The starting design is a 75-residue helical minibinder that rests mainly by its first and third helices against the target, an HTH gntR-type domain-containing protein from Betaproteobacteria. All structures and binding outcomes here are computed predictions, not measurements.

Starting design: SDEEQLVKLLEIFGMSDDDMERSKEYLRIMRNQFGMTKSDLTIIIINAAYYVRKHKLPPSGAEKFLRDVLNELMQ

Target: MKSLTAYQEVKQKITEDLVRGRYPMGQALPAEKDLSKELDVSIGTLRKAVDELVAEGIVVRRQGRGTYVAEHDLKRLLYYFFHVVKHDADKKINPRVELVSLTSAVANKEEASKLEIKEGAAVWRLVNCLYLDDKCVMIDQITLDKRRFQKLNRADYINREGSIYQLYQMKYGQTVVRSSERLRAGLASKQHAEWLGIKPNAPVLFIRRVALGIQDDPIEWRVSTLNTDQHEYFSELIA

The predicted pose of the binder on its target:
């Protein structure tokens, strides 16, 4: 059984009223005294609820003018799926993706574990180079179960409309709804170095991702190798 | 719970059951894959509400707004 405090109930009520359109965008909310009377709560309870809405960025106090619904640039609130940026940059730019190879293979032990298939099961292996400013900054090595991606071919992959995950959904009925990522520092292999245009044993960041479907079923195993010389993984953790 | 509070906000639009389920899924993806907080999702829902009213759209317009936001994130 869930129990909300008086101020939490007021906070939820104000938020719902914003969605209902009770308070127009760009106009001040009623004064806190009037709003507390309208909602039949103490001024202290109302003030605490509004304080929390301000802390969360939902409303903004403007000194001498009152409290307003925040007008956010949604693009600034949105985090792009591609988390790689130049050092200290906040703006995420979508990379150009180039398919290096698409091959048939059989699952090794790790691939089998991550995809929850039998070792030796038929898989597709893909290698993509991801470019920023005409420089390959990251390599994606992707493993897909052939049973989920029957007749995957280079032409469909290259000529896809939209993202790779849209291709999975539209052509193969595989809807990615969640992923998990584990990051590890490492050294570039000879192959990584050739793809990235860096020296063997140069420091890199490995990003190990499992993409999951609606039933938490693994759809894609991916190991990304990031050259960190001029780029970094940027993610903002907000409580 | 945070999920229950977000669902209550979505219910205000009066969407079809199918649109509601899709909208819940979009929010879950935004939260899980893009690290959006409850506050971020609340702001997006409020903006969907103002967009729907500004353009006099039916309730399905909210589902489309959320889908467009997710598509922008996935580019």
């Amino acid at each position: 059984m869930k129990s909300l405090t008086a101020y939490q109930e007021v906070k939820q009520k104000i938020t719902e009223d914003l969605v209902r359109g009770r308070y127009p965008m760009g106009q001040a909310l009623p004064a806190e005294k009037d709003l507390s009377k309208e909602l039949d709560v103490s001024i202290g309870t109302l003030r605490k609820a509004v304080d929390e809405l301000v802390a969360e960025g939902i409303v903004v106090r403007r000194q001498g003018r009152g409290t307003y619904v925040a007008e956010h640039d949604l693009k600034r609130l949105l985090y792009y799926f591609f988390h790689v940026v130049k050092h200290d940059a906040d703006k995420k730019i979508n990379p150009r993706v180039e398919l290096v190879s698409l091959t048939s293979a059989v699952a090794n032990k790790e691939e089998a574990s991550k995809l929850e298939i039998k070792e030796g099961a038929a898989v597709w292996r893909l290698v993509n180079c991801l470019y920023l400013d005409d420089k390959c900054v990251m390599i994606d090595q992707i493993t897909l179960d052939k049973r989920r991606f029957q007749k995957l071919n280079r032409a469909d992959y290259i000529n896809r409309e939209g993202s790779i995950y849209q291709l999975y959904q539209m052509k193969y009925g595989q809807t990615v709804v969640r992923s998990s990522e584990r990051l590890r520092a490492g050294l570039a292999s000879k192959q990584h170095a050739e793809w990235l245009g860096i020296k063997p044993n140069a420091p890199v960041l490995f990003i190990r991702r499992v993409a999951l479907g609606i039933q938490d079923d693994p759809i894609e195993w991916r190991v990304s190798t990031l050259n960190t010389d001029q780029h970094e993984y940027f993610s903002e953790l907000i409580a | 719970s945070d999920e229950e509070q977000l669902v209550k906000l979505l219910e205000i639009f009066g969407m079809s059951d199918d649109d509601m389920e899709r909208s819940k899924e979009y929010l879950r993806i935004m939260r899980n894959q893009f690290g959006m907080t409850k506050s971020d999702l609340t702001i997006i829902i409020i903006n969907a509400a103002y967009y729907v009213r500004k353009h006099k759209l039916p309730p399905s317009g909210a589902e489309k707004f959320l889908r467009d936001v997710l598509n922008e994130l996935m580019q």

The binder's Leu9, Ile12 and Phe13 in helix 1 and Ala49 in helix 3 gather around target Val19, whose backbone accepts a hydrogen bond from binder Arg53. Helix 3 also covers target Leu18, Met25, Ile58 and His72, while helix 4 meets target Leu74 and Leu78.

Does the D40Q variant bind better or worse than the starting design?

Better; predicted binding improves. In helix 3, Asp40 only grazes target Leu77, whereas Gln40 rests against it. The pose shifts, and binder Leu73 reaches target Phe81. A longer, uncharged side chain probably suits this hydrophobic neighbor better than a carboxylate does. D40Q is carried forward.

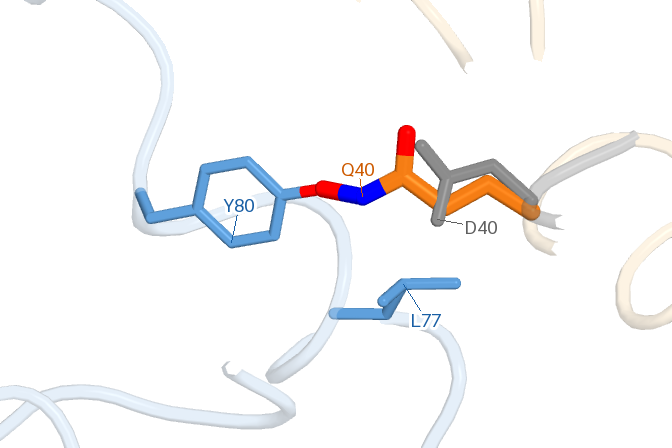
D40Q with target Leu77 and Tyr80, showing the old side chain in gray, the new in orange and target residues in blue. Dashes in these pictures mark polar contacts in a single prediction; only those that persist from model to model count as bonds in the text.

If we swap in R53I/Q75W, does the binder hold on any differently?

Yes, it is predicted to lose hold. Isoleucine cannot reproduce Arg53's side-chain hydrogen bond to the backbone of target Val19, and it scarcely reaches target Gly21. The binder's last residue, 75, stays peripheral as the pose shifts. The lost bond is a plausible cause, though the mutations are not separated.

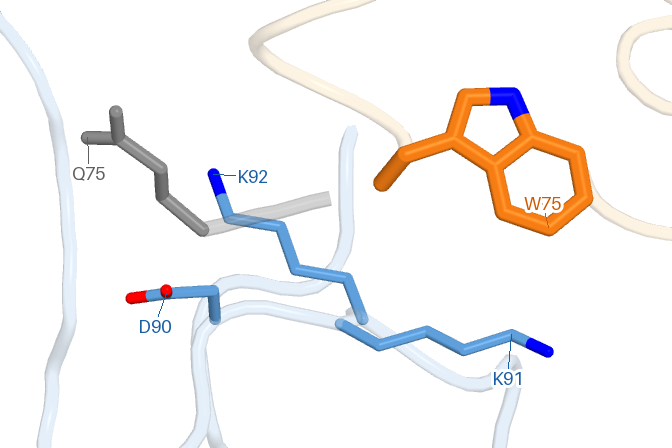
Q75W with target Asp90, Lys91 and Lys92.

Would Q5S strengthen the binder's grip?

No, modelled binding stays roughly where it was. In helix 1, serine keeps Gln5's backbone hydrogen bond with target Gln12 and replaces its packing there with another hydrogen bond, apparently an even trade. The mutation is not kept.

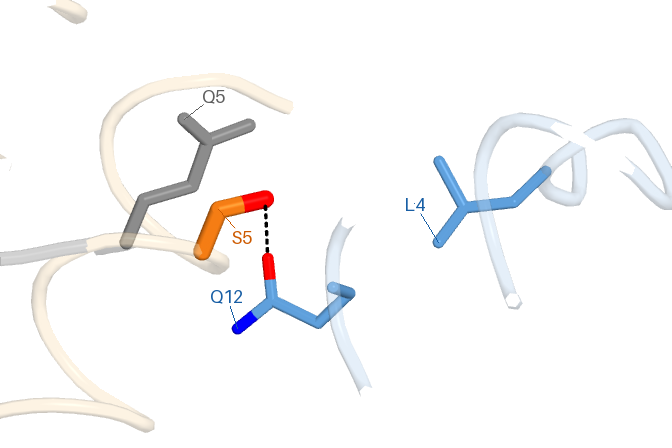
Q5S with target Leu4 and Gln12.

With I44V, would the binder hold the target more firmly?

No, about as firmly as before, by prediction. Ile44 in helix 3 only brushes target Leu74, and valine brushes both that residue and target Leu77. Trimming so loose a contact seems to cost little, and Ile44 stays.

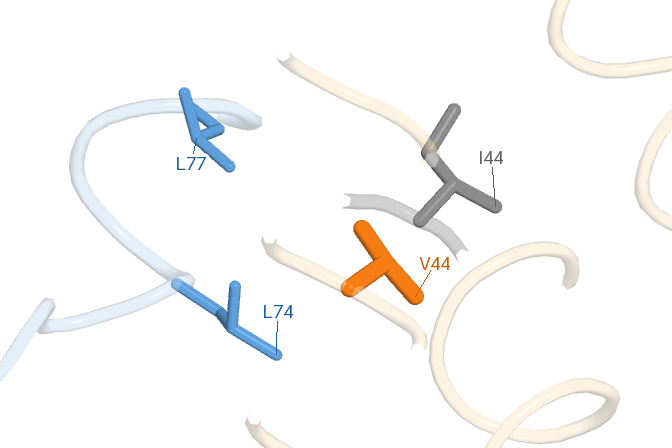
I44V with target Leu74 and Leu77.

What is the expected effect of F34L/A49V?

It is expected to diminish binding greatly. Leu34 in helix 2 lies closer against target Phe81 than Phe34 does, and Val49 still meets target Val19. But the pose shifts, and although binder Lys8 gains a salt bridge to target Glu16, the backbone hydrogen bonds involving binder Gln5 and Arg53 disappear. Branched valine may crowd a site that fits alanine, but either mutation could contribute.

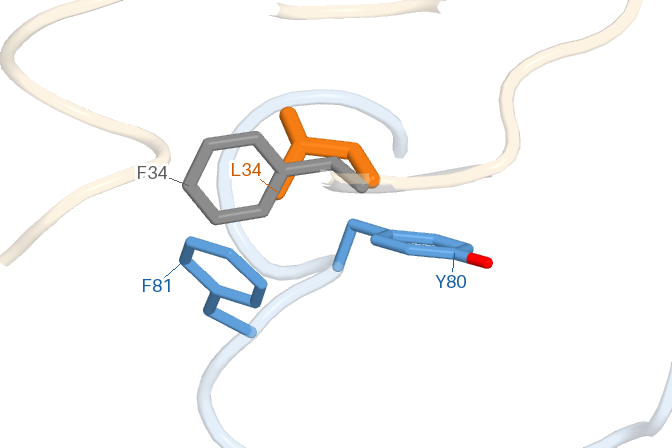
F34L with target Tyr80 and Phe81.

Does Q5S/A49D bind better or worse than the best design so far?

Far worse; predicted binding drops sharply. Q5S alone is neutral, which points to A49D. Aspartate puts a charge where alanine's methyl group meets hydrophobic target Val19, probably at a steep cost in lost hydration. Nearby, binder Tyr50 and Arg53 lose their hydrogen bonds to the target's backbone.

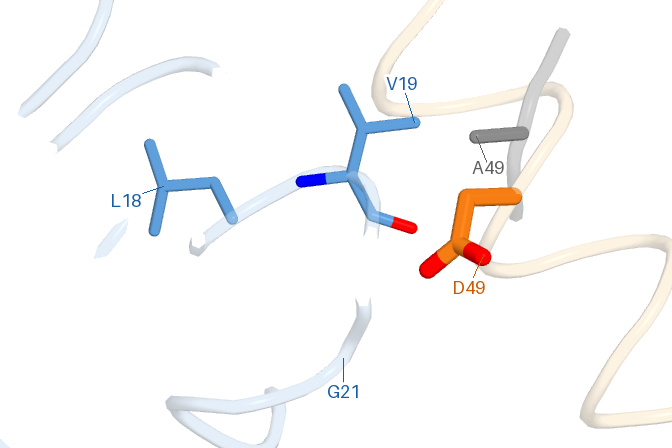
A49D with target Leu18, Val19 and Gly21.

Does swapping in A49Q/Q75M change the binder's hold?

Yes, the computed hold loosens. Gln49 extends beyond target Val19 to target Arg20 and Gly21, but the pose moves and binder Arg53 again loses its hydrogen bond. Met75 gives up Gln75's faint contacts. This fits the idea that position 49 has little room, without isolating it.

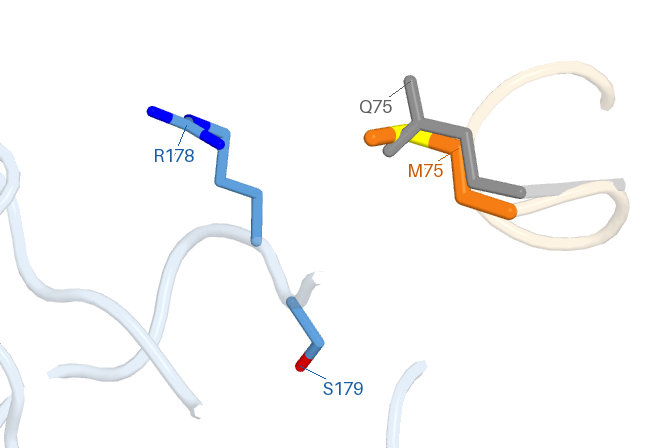
Q75M with target Arg178 and Ser179.

Would K8R/V69I tighten the grip?

No, predicted binding hardly moves. Lys8 in helix 1 only skims target Gln12 and Glu16, while Arg8 lies against the first and forms a salt bridge with the second. In helix 4, residue 69 meets target Leu78 either way. The added contacts bring no evident benefit, and neither mutation is kept.

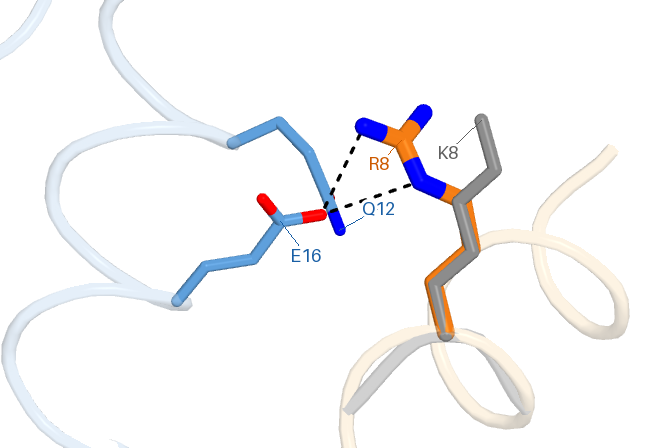
K8R with target Gln12 and Glu16.

Would a binder carrying I43A/R53L hold on more firmly?

No, it is predicted to hold far less firmly. The variant has no reliable modelled placement, so its contacts are unknown. Both mutations lie in helix 3: alanine removes most of the side chain that meets target His72, and leucine lacks the group that bonds to the backbone of target Val19. Either loss, or both, may be responsible.

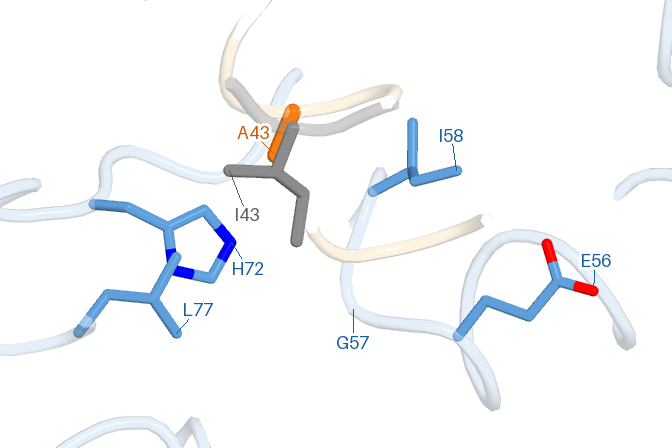
I43A, overlaid on the earlier pose, with target Glu56, Gly57, Ile58, His72 and Leu77.

What should we expect from Q5E/V7I?

Essentially no effect on binding is expected. Glu5 keeps Gln5's backbone hydrogen bond and packing with target Gln12, and binder residue 7 makes no lasting contact in either form. Binder Met36 leaves target Phe81 without apparent cost. The best design so far still carries only D40Q.

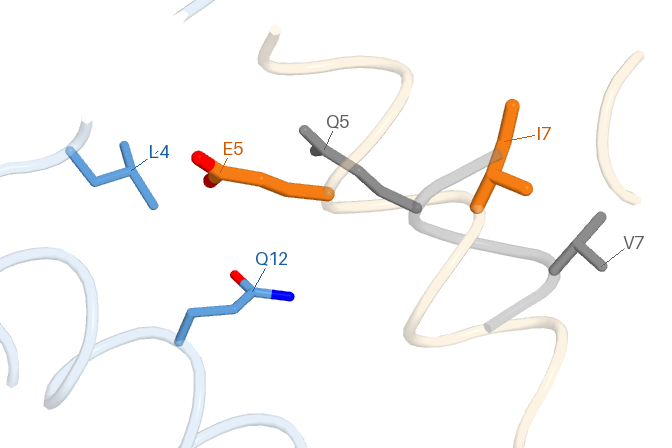
Q5E/V7I with target Leu4 and Gln12.

Does the Q5T/I46L variant bind better or worse?

Neither; predicted binding is about the same. Thr5 stays against target Gln12 but loses the backbone hydrogen bond. In helix 3, Leu46 keeps Ile46's contact with target Leu18 and adds target Val19, while binder Tyr50 lets go of target Tyr23 and Pro24. Gains and losses may cancel, and this step is not carried forward.

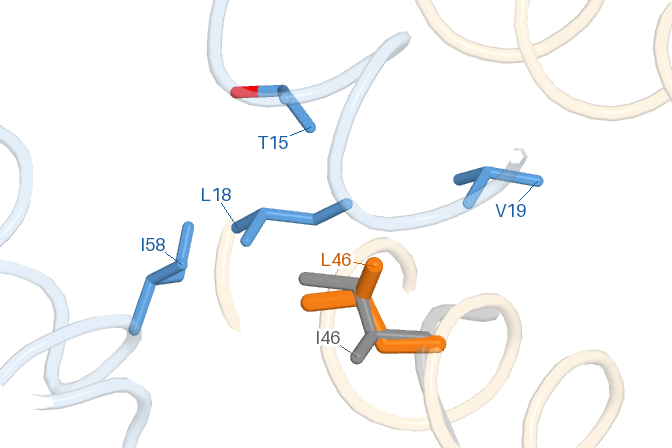
I46L with target Thr15, Leu18, Val19 and Ile58.

If we put in M74D, does the binder hold on any differently?

Not really; the modelled hold is much as before. Met74, at the end of helix 4, only grazes target Asp90, Lys91 and Lys92, and aspartate finds no consistent partner. Although the pose shifts, this position seems to contribute little. Met74 stays.

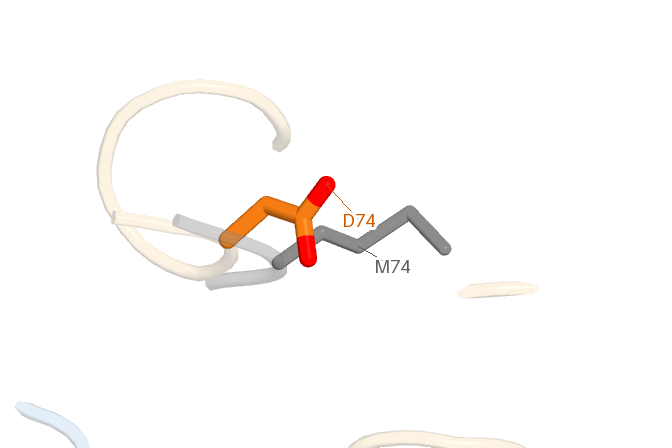
M74D, with no target residue close enough to be drawn.

Would Q33N/Y50A strengthen the grip?

Yes, it strengthens predicted binding. In helix 2, Asn33 loses Gln33's backbone hydrogen bond with target Asn94. In helix 3, Ala50 gives up Tyr50's bond to the backbone of target Tyr23 and its close contact with target Pro24 and Met25. These losses do not explain the gain, but the pose shifts: binder Gln40 now touches and hydrogen-bonds to target Gln166, and binder Ile43 reaches target Leu77. Smaller side chains may let the binder settle better, though neither mutation can be credited alone. Both are carried forward.

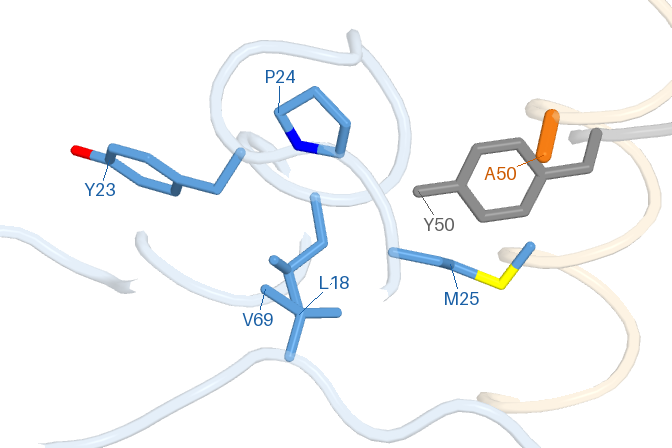
Y50A with target Leu18, Tyr23, Pro24, Met25 and Val69.

With F34R added, would the binder hold more firmly than the best design so far?

No, less firmly, by prediction. Phe34 now lies against target Tyr80, and arginine makes no lasting contact in its place. The binder moves and gains contacts elsewhere, but its Gln40 leaves target Gln166 and its Ile43 leaves target Ile58. The aromatic ring probably helps steady the pose.

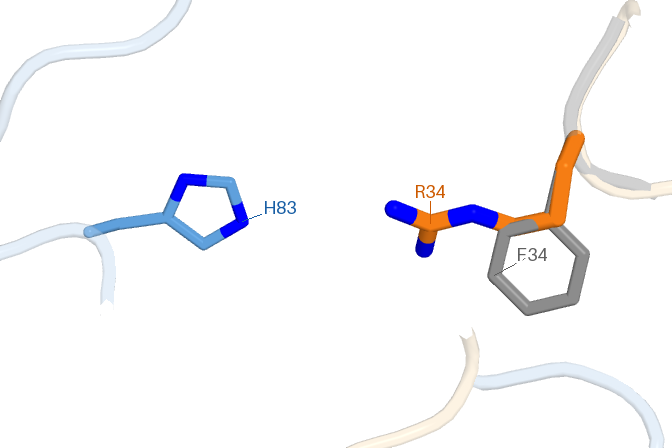
F34R with target His83.

What effect is I46E expected to have?

It is expected to diminish binding severely. Ile46 spans target Leu18 and Met25, whereas glutamate keeps only the leucine. The pose shifts, again parting binder Gln40 from target Gln166 and binder Ile43 from target Ile58. Since leucine is tolerated here in an earlier step, the likely problem is a charge in a hydrophobic patch.

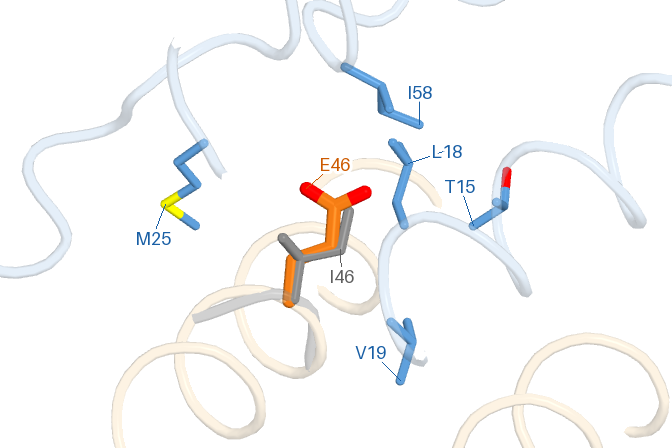
I46E with target Thr15, Leu18, Val19, Met25 and Ile58.

The best design overall carries Q33N/D40Q/Y50A. It is predicted to bind far better than the starting design, with a confidently modelled interface.

Final design: SDEEQLVKLLEIFGMSDDDMERSKEYLRIMRNNFGMTKSQLTIIIINAAAYVRKHKLPPSGAEKFLRDVLNELMQ

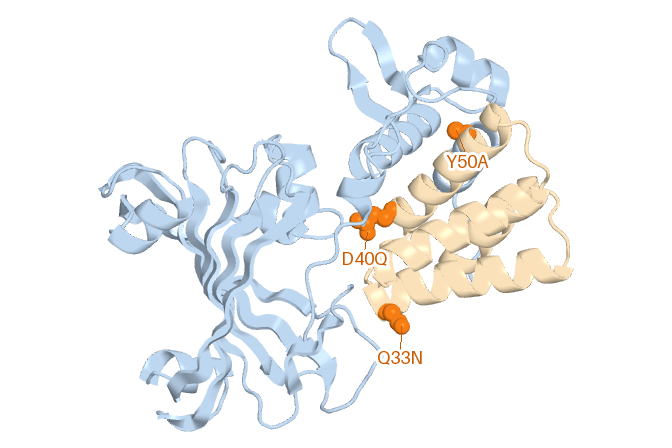
The final complex, with the target in pale blue, the binder in pale orange and the Q33N/D40Q/Y50A side chains as orange spheres.

The predictions favor a largely hydrophobic binder face. Its Leu9, Ile12, Phe13, Ile45 and Ala49 surround target Val19, and position 49 appears to need a small, nonpolar side chain. Position 46 suits isoleucine or leucine against target Leu18. Binder Ile43 covers target Ile58, His72 and Leu77, aromatic Phe34 meets target Tyr80, and nonpolar residues of helix 4 cover target Leu74 and Leu78.

The favored polar partners are binder Arg53, bonded to the backbone of target Val19, and uncharged Gln40, bonded to target Gln166. Alanine at 50 is favored together with asparagine at 33, while binder positions 5, 7, 8, 44, 69 and 74 tolerate the changes tried. The predictions argue against acidic residues at 40, 46 or 49 and arginine at 34. With less certainty, because the mutations come in pairs, they also argue against enlarging Ala49, shrinking Ile43 or making position 53 hydrophobic.